The target is the SprT-like domain-containing protein from Micrococcales.

Target sequence: MELGEAATTARRLMDEHGLGDWAFGFDRARTRAGLCDFRARRISLSEPLTLRHDAAQVRGTVLHEIAHALVGPGHRHDAVWRAAAVRLGADGEARLRGAPTVEGRWRATCPAGHVHHRHRRPARPVACGRCSRVFDVASLLTWTLDGRPAPMTERYERELALLLRAGVGVRDAGGSGGTRGTSRTSGRTSGRTSGRTSGRTSGWT

Starting minibinder sequence: NEEGEETPEEFRQMAEIALDMLMALLEEFREKKGKSFSELTKDDMLEFIREVRREAKQFSKSTARFIFRFLDELERQLRQ

Modelled complex:
Amino acid sequence: MELGEAATTARRLMDEHGLGDWAFGFDRARTRAGLCDFRARRISLSEPLTLRHDAAQVRGTVLHEIAHALVGPGHRHDAVWRAAAVRLGADGEARLRGAPTVEGRWRATCPAGHVHHRHRRPARPVACGRCSRVFDVASLLTWTLDGRPAPMTERYERELALLLRAGVGVRDAGGSGGTRGTSRTSGRTSGRTSGRTSGRTSGWT
Amino acid sequence: NEEGEETPEEFRQMAEIALDMLMALLEEFREKKGKSFSELTKDDMLEFIREVRREAKQFSKSTARFIFRFLDELERQLRQ
Repeated sequence: MELGEAATTARRLMDEHGLGDWAFGFDRARTRAGLCDFRARRISLSEPLTLRHDAAQVRGTVLHEIAHALVGPGHRHDAVWRAAAVRLGADGEARLRGAPTVEGRWRATCPAGHVHHRHRRPARPVACGRCSRVFDVASLLTWTLDGRPAPMTERYERELALLLRAGVGVRDAGGSGGTRGTSRTSGRTSGRTSGRTSGRTSGWT
Repeated sequence: NEEGEETPEEFRQMAEIALDMLMALLEEFREKKGKSFSELTKDDMLEFIREVRREAKQFSKSTARFIFRFLDELERQLRQ
């Protein structure tokens, strides 16, 4: 939805529901579609998510934030909030499940081709959970920022070095008697299903 | 809020990750001592546990929690 159209829609809905003294604006959030700021008396929409959402999705987000503003702080999505949301026409069908999301700038592809996205620099090494339910050093994720190699934290690199050393040590200890031991790659492909990091629902949370 | 974006599946791997790291740390300790594993004494193992606990800042909070659970159990077994 064009931002000018979204702002006009939001301002109109806010005025219709008694929030004429509340401010409206956009923010840079990439994972939450809307925000109700009680202290600032402000409703905001994610600019990047609004650009990817249709008019019905934007309206649903605005009505959800209006419901928060009307019932006040301390309700989250309880029965009081839900009653207000239903009265506004913002029901469970207006939830953002299945709505377009913004992909994180941090990207990894596992050896089996599963794609992962993160919005922040990953704090610790993880393996692809789609490849295996259990940890497999062969499925360790390698992250890029905007498609390029990027530095990780010292803590991340220390943890990674330990995990890689553990993988070599286990293979060497087990591979004494055959032709198989030294030909194994540092990665292991398991073929298990995994969770996608980019598959997080964009939330009203 | 410093929470990571890990999936539930990735988080479920944490005990295995922490155990692998702990074994790698023990290998580094063994090498510094210049001993084989069979040569490590109970006092060497208690020293190892103290060193890893002292260096907890080298790990994420989540990783450190799992490592400490393993260290606590190991220390309990050594003191029996």

Nothing here comes from measurement; all structures and outcomes are predictions.

The first step swaps the binder's phenylalanine 59 to aspartate, and computed binding falls far below that of the starting design, our initial reference. Phe59 sits in a loop, resting against target Glu159 and Leu162 while its backbone hydrogen-bonds to Arg155. The variant cannot be placed reliably, but aspartate presumably both uncovers the leucine and repels the glutamate.

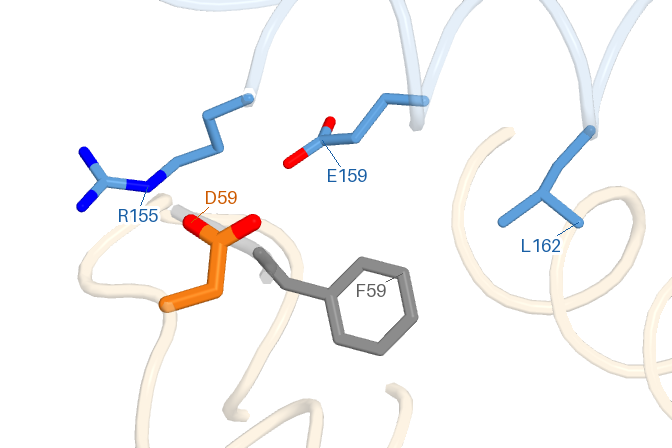
Phenylalanine 59 to aspartate on the reference pose, with the old side chain gray, the new one orange, and target Arg155, Glu159 and Leu162 blue. Only one of the repeated predictions is pictured each time, with dashes for its possible hydrogen bonds; the text counts only contacts that most of the models share.

Swapping methionine 14 to phenylalanine and phenylalanine 59 to tyrosine is strongly disfavored by the calculation. Met14, in the binder's first helix, lies against target Arg124, where a rigid ring may fit less easily than a flexible chain. Tyrosine keeps the ring at 59 but adds a hydroxyl that could be awkward to bury. No dependable pose emerges, and either swap could be responsible.

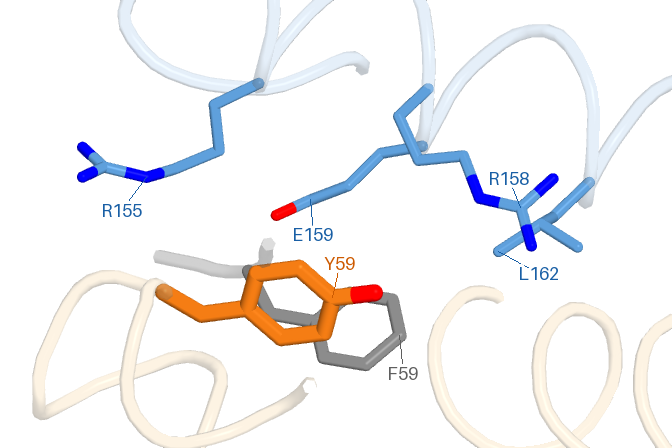
Phenylalanine 59 to tyrosine on the reference pose, with target Arg155, Arg158, Glu159 and Leu162.

The next step combines glutamate 9 to alanine, glutamate 16 to asparagine, glutamate 31 to aspartate and serine 60 to alanine, and is about level with the reference by the score. The old contacts with target Gly129, Val134, Phe135, Arg165 and Glu159 disappear from these positions. The binder is modelled in a different pose, with its Asn16 against target Arg87 and its Ala60 hydrogen-bonded, backbone to backbone, to target Leu70. The tie therefore says little about the original site, and the reference stays.

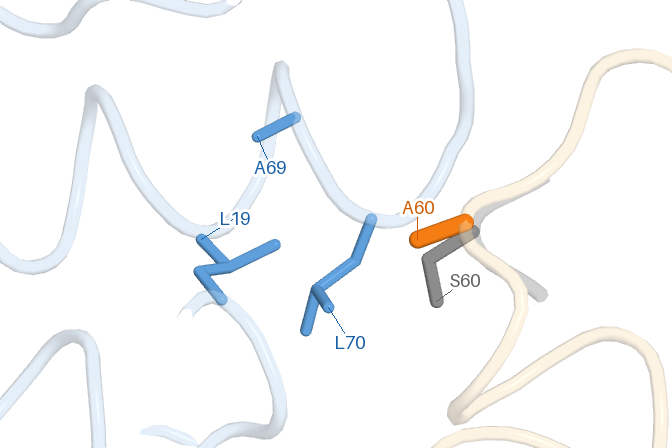
Serine 60 to alanine, with the old binder laid onto the new pose near target Leu19, Ala69 and Leu70.

On its own, glutamate 31 to lysine is expected to reduce affinity. Glu31, late in the binder's first helix, forms a salt bridge with target Arg165. The variant has no well-defined placement, but the likely cost is that an attraction becomes a repulsion between positive charges.

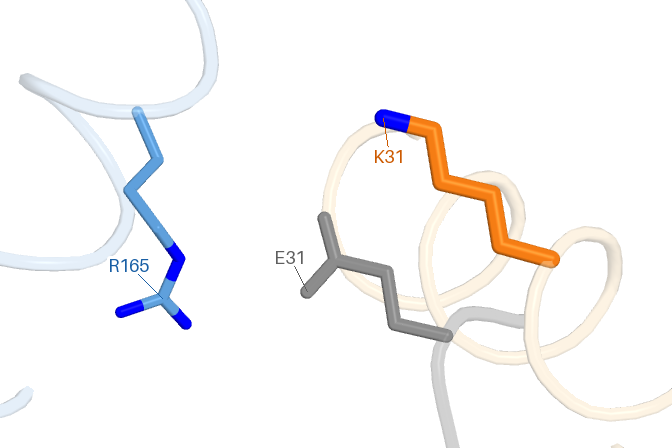
Glutamate 31 to lysine, beside target Arg165.

With glutamate 16 to glycine and glutamate 28 to glutamine, the design is predicted to bind worse. In the reference, binder Glu16 lies against target Val134 and Phe135 and hydrogen-bonds to the latter's backbone, while binder Glu28 pairs with target Arg158. Glycine removes a side chain and may loosen the first helix, and glutamine cannot form a salt bridge. The new pose is too uncertain to tell which matters more.

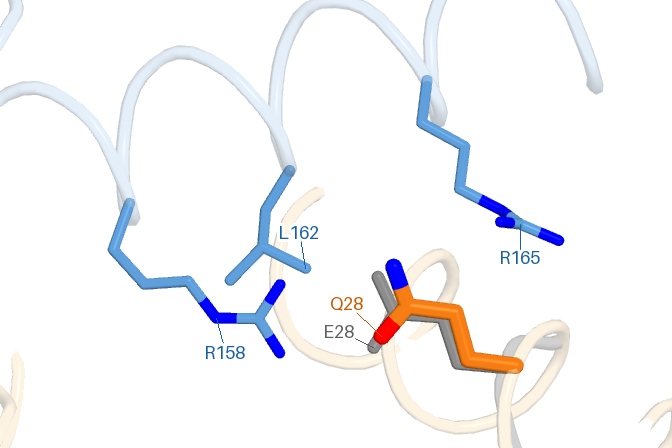
Glutamate 28 to glutamine on the reference pose, with target Arg158, Leu162 and Arg165.

Glutamate 5 to glycine, glutamate 6 to leucine, isoleucine 17 to valine and glutamate 27 to arginine together are inferior by the score. In the binder's opening loop, Glu5 hydrogen-bonds to the target backbone at His119 and Arg120, and Glu6 pairs with target Arg124; neither replacement side chain can do the same. Valine offers less bulk against target Phe135 and Leu163, and arginine at 27 could repel target Arg165. Without a trustworthy pose, all remain plausible causes.

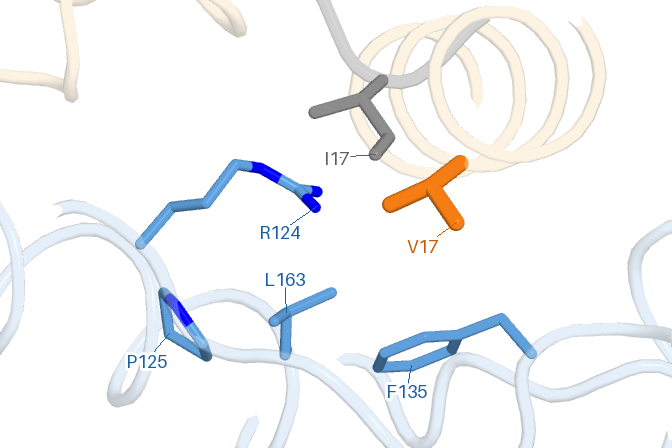
Isoleucine 17 to valine, among target Arg124, Pro125, Phe135 and Leu163.

When glutamate 10 to lysine is the only swap, computed binding goes down steeply. Glu10 reaches from the binder's first helix to form a salt bridge with target Arg118 and touch Val126. Lysine would bring positive charge into an arginine-rich patch, which probably explains why the variant finds no settled position.

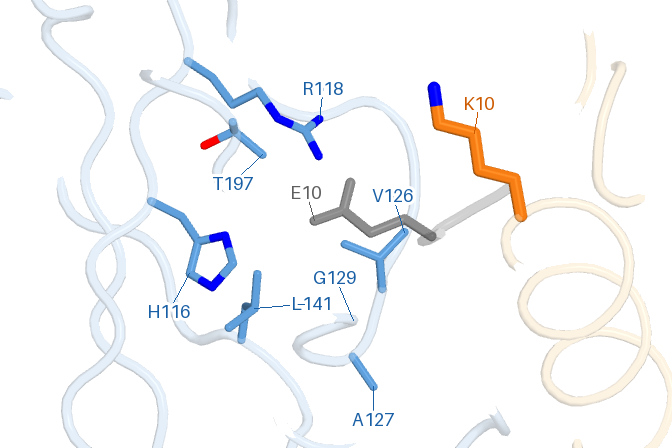
Glutamate 10 to lysine on the reference pose, with target His116, Arg118 and Val126.

Isoleucine 17 to aspartate, paired with threonine 63 to asparagine, is expected to reduce affinity greatly. Binder Ile17 covers target Phe135 and Leu163, a greasy surface where a carboxylate would lose water with little in return. Thr63, in the binder's third helix, hydrogen-bonds to target Glu159, and asparagine may not reproduce that geometry. The resulting complex is poorly defined, and the effects cannot be separated.

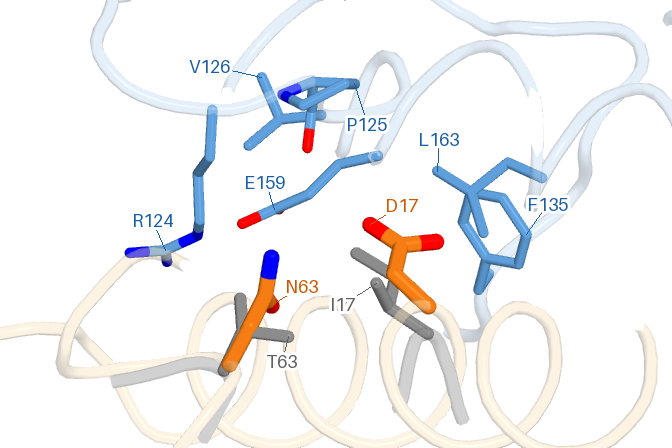
Isoleucine 17 to aspartate and threonine 63 to asparagine on the reference pose, with target Phe135, Glu159 and Leu163.

The single swap of glutamate 27 to tyrosine is disfavored by the calculation. Glu27, on the binder's first helix, lies alongside target Arg165. Tyrosine's contacts cannot be read with confidence, but the result suggests that a flexible acid suits this arginine better than a bulky, neutral ring does.

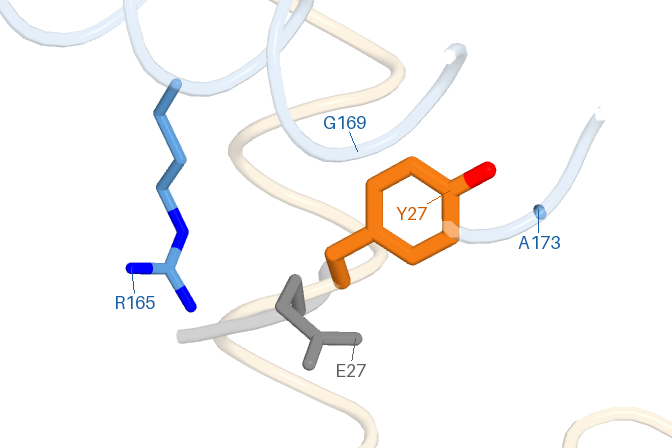
Glutamate 27 to tyrosine, with target Arg165, Gly169 and Ala173.

Changing glutamate 9 to glutamine, glutamine 13 to glutamate, methionine 14 to glutamate and glutamate 31 to glutamine gives a design predicted to bind far worse. These first-helix residues originally meet target Gly129, the Val134–Phe135 pair, Arg124 and Arg165, respectively. The variant is not convincingly docked, though a charge beside the hydrophobic pair and the loss of the salt bridge at 31 could both hurt.

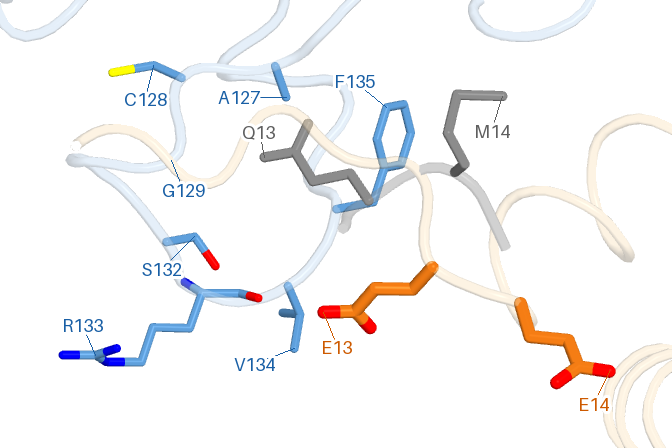
Glutamine 13 to glutamate and methionine 14 to glutamate, with target Ala127, Arg133, Val134 and Phe135.

Glutamate 6 to threonine with threonine 63 to lysine is far inferior by the score. The binder gives up the acid that pairs with target Arg124 and the compact hydroxyl group that bonds to target Glu159. Lysine might seem a natural partner for that glutamate, but it may be too long for the space. No reliable pose is available to check this.

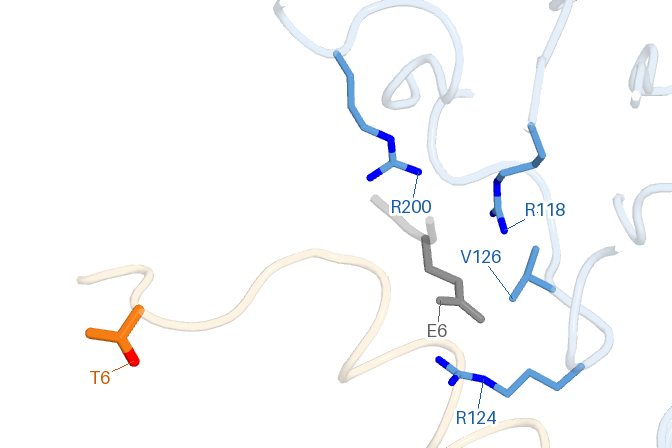
Glutamate 6 to threonine on the reference pose, with target Arg118, Arg124 and Val126.

Methionine 23 to glutamine is expected to enhance affinity, and this variant becomes the reference. Met23, in the binder's first helix, has no persistent target contact, and glutamine only grazes target Ala166 and Val170. The pose shifts, however. Binder Gln13 leaves target Val134 and hydrogen-bonds to the backbone of target Ala127, while binder Glu6 loses its close packing against target Arg124. Binder Arg12 also approaches the like-charged target Arg133. The benefit thus seems indirect, perhaps arising from how the helix settles.

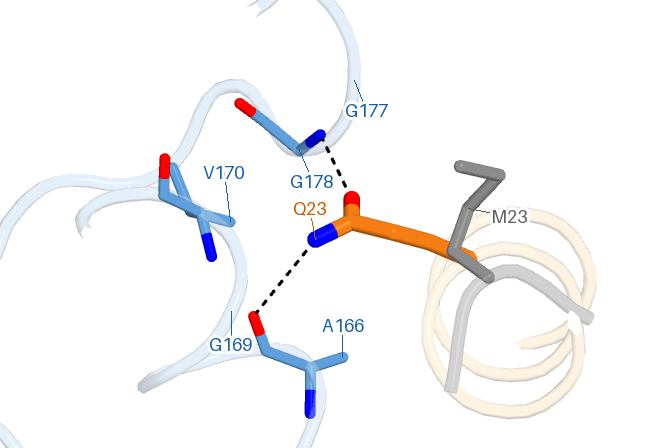
Methionine 23 to glutamine, near target Ala166, Gly169 and Val170.

Adding isoleucine 17 to threonine and glutamate 28 to isoleucine sends computed binding up, and both pass into the reference. Threonine, branched like isoleucine, keeps the contacts with target Phe135 and Leu163. Binder Ile28 still leans on target Arg165 but loses the salt bridge to Arg158. These local changes do not explain the gain. An accompanying shift might: the backbone of binder Glu10 now hydrogen-bonds to target Arg124, and binder Arg12 moves clear of target Arg133.

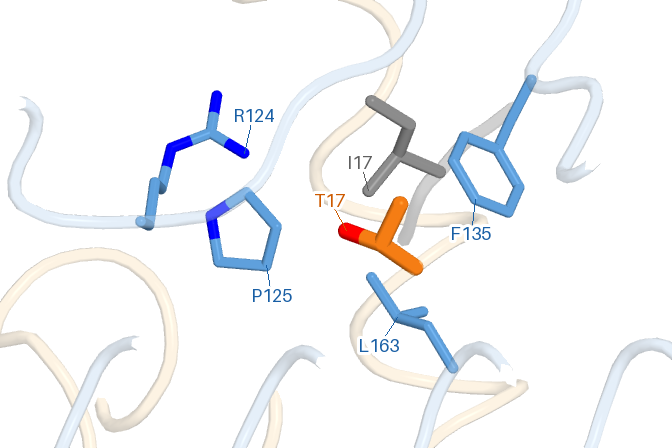
Isoleucine 17 to threonine, with target Arg124, Pro125, Phe135 and Leu163.

Alanine 15 to proline together with methionine 21 to isoleucine is heavily disfavored by the calculation. Binder Ala15 makes no lasting contact, whereas Met21 nestles against Glu159, Leu162 and Leu163 on the target's helix. Proline could distort the binder's first helix, and isoleucine is less adaptable than methionine. With the placement unresolved, we can infer only that the pair fits poorly in this particular background.

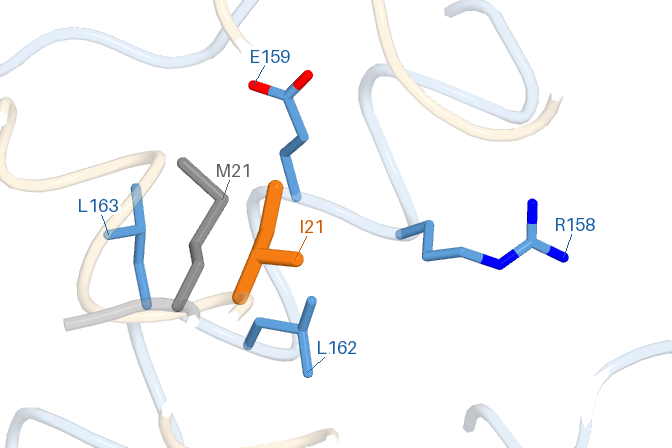
Methionine 21 to isoleucine on the reference pose, with target Glu159, Leu162 and Leu163.

A step with glutamate 10 to tyrosine and glutamine 58 to methionine is predicted to bind much worse. Tyrosine removes the charge that pairs with target Arg118. Methionine, in the binder's second helix, lacks the amide through which glutamine hydrogen-bonds to target Arg158. The model settles on no clear arrangement, but the result agrees with the earlier lysine swap in suggesting that position 10 needs its acid.

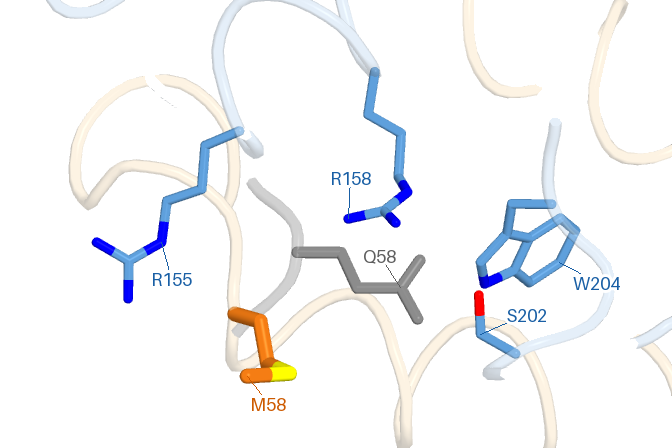
Glutamine 58 to methionine on the reference pose, with target Arg155 and Arg158.

Alanine 15 to proline and methionine 21 to isoleucine return alongside aspartate 20 to isoleucine and isoleucine 28 to glutamate; the combination is superior by the score and becomes the reference. Where binder Asp20 touched target Ala166, Ile20 lies against target Phe135 and Leu163 in a shifted pose. The restored Glu28 forms salt bridges with target Arg158 and Arg165, although binder Ala24 loses touch with the latter. Ile21 keeps methionine's partners, and Pro15 stays off the target.

Since the swaps at 15 and 21 fare badly by themselves, the rescue lies with position 20, position 28 or both. Fuller hydrophobic coverage and renewed charge pairing are each reasonable explanations.

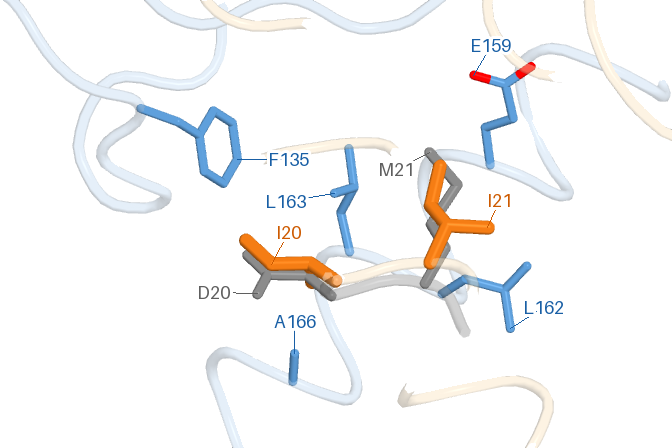
Methionine 21 to isoleucine and aspartate 20 to isoleucine, with target Phe135, Glu159, Leu162, Leu163 and Ala166.

With glutamine 13 to arginine and isoleucine 20 to aspartate, computed binding drops sharply. Binder Gln13 fits against target Ala127 and Phe135 and bonds to the Ala127 backbone, a niche that arginine may overfill. Aspartate at 20 takes hydrophobic cover from target Phe135 and Leu163. No credible pose results, and although the outcome is consistent with a role for Ile20, it does not isolate one.

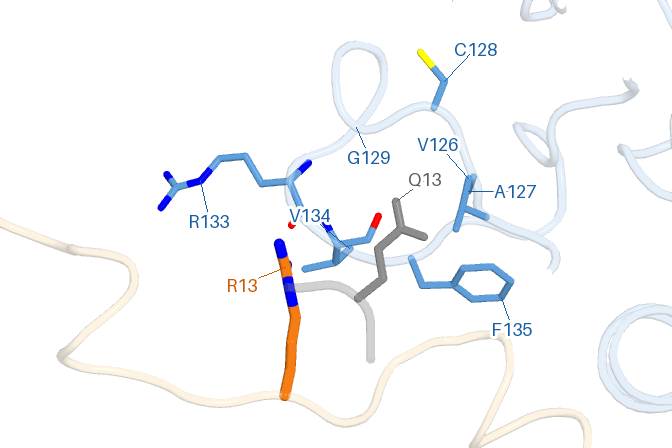
Glutamine 13 to arginine on the reference pose, with target Ala127, Arg133, Val134 and Phe135.

The best design overall is the reference set in the sixteenth step, which is predicted to bind far better than the start and has a confidently modelled interface. It carries alanine 15 to proline, isoleucine 17 to threonine, aspartate 20 to isoleucine, methionine 21 to isoleucine and methionine 23 to glutamine.

Final sequence: NEEGEETPEEFRQMPETALIILQALLEEFREKKGKSFSELTKDDMLEFIREVRREAKQFSKSTARFIFRFLDELERQLRQ

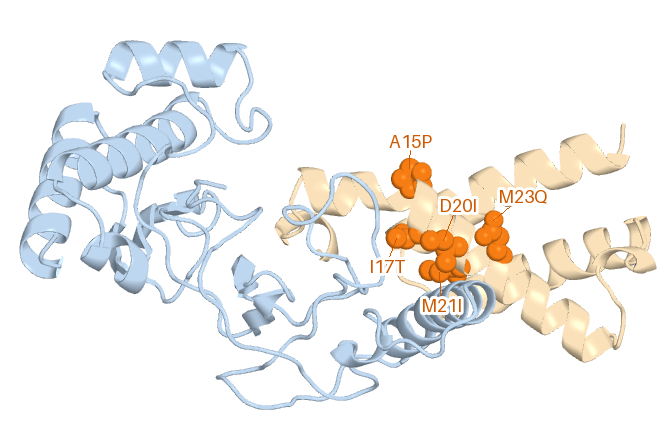
The whole final complex, with the target pale blue, the binder pale orange and side chains that differ from the start as orange spheres.

For this target, the predictions favor a largely hydrophobic center flanked by acids. The binder's Thr17, Ile20, Ile21, Ala24, Leu25 and Phe59 cover the surface formed by target Phe135, Leu162 and Leu163. On one flank, binder glutamates 6 and 10 pair with target Arg124 and Arg118; on the other, glutamates 27, 28 and 31 gather around target Arg165, with 28 also reaching Arg158. Single swaps give the clearest support for phenylalanine at 59, glutamate at 10, 27 and 31, and glutamine at the peripheral position 23.

The favored model also keeps hydrogen-bonding side chains: binder Glu5, Gln13 and Glu16 for the target's loop backbone, Gln58 for target Arg158, and Ser60 and Thr63 for target Glu159. The calculations argue against lysine facing the target's arginines, aspartate in the hydrophobic center, and tyrosine in place of the flanking acids. Proline at 15 and isoleucine at 21 are favored only in combination with Ile20 and Glu28 here, so they should not be assumed to help on their own.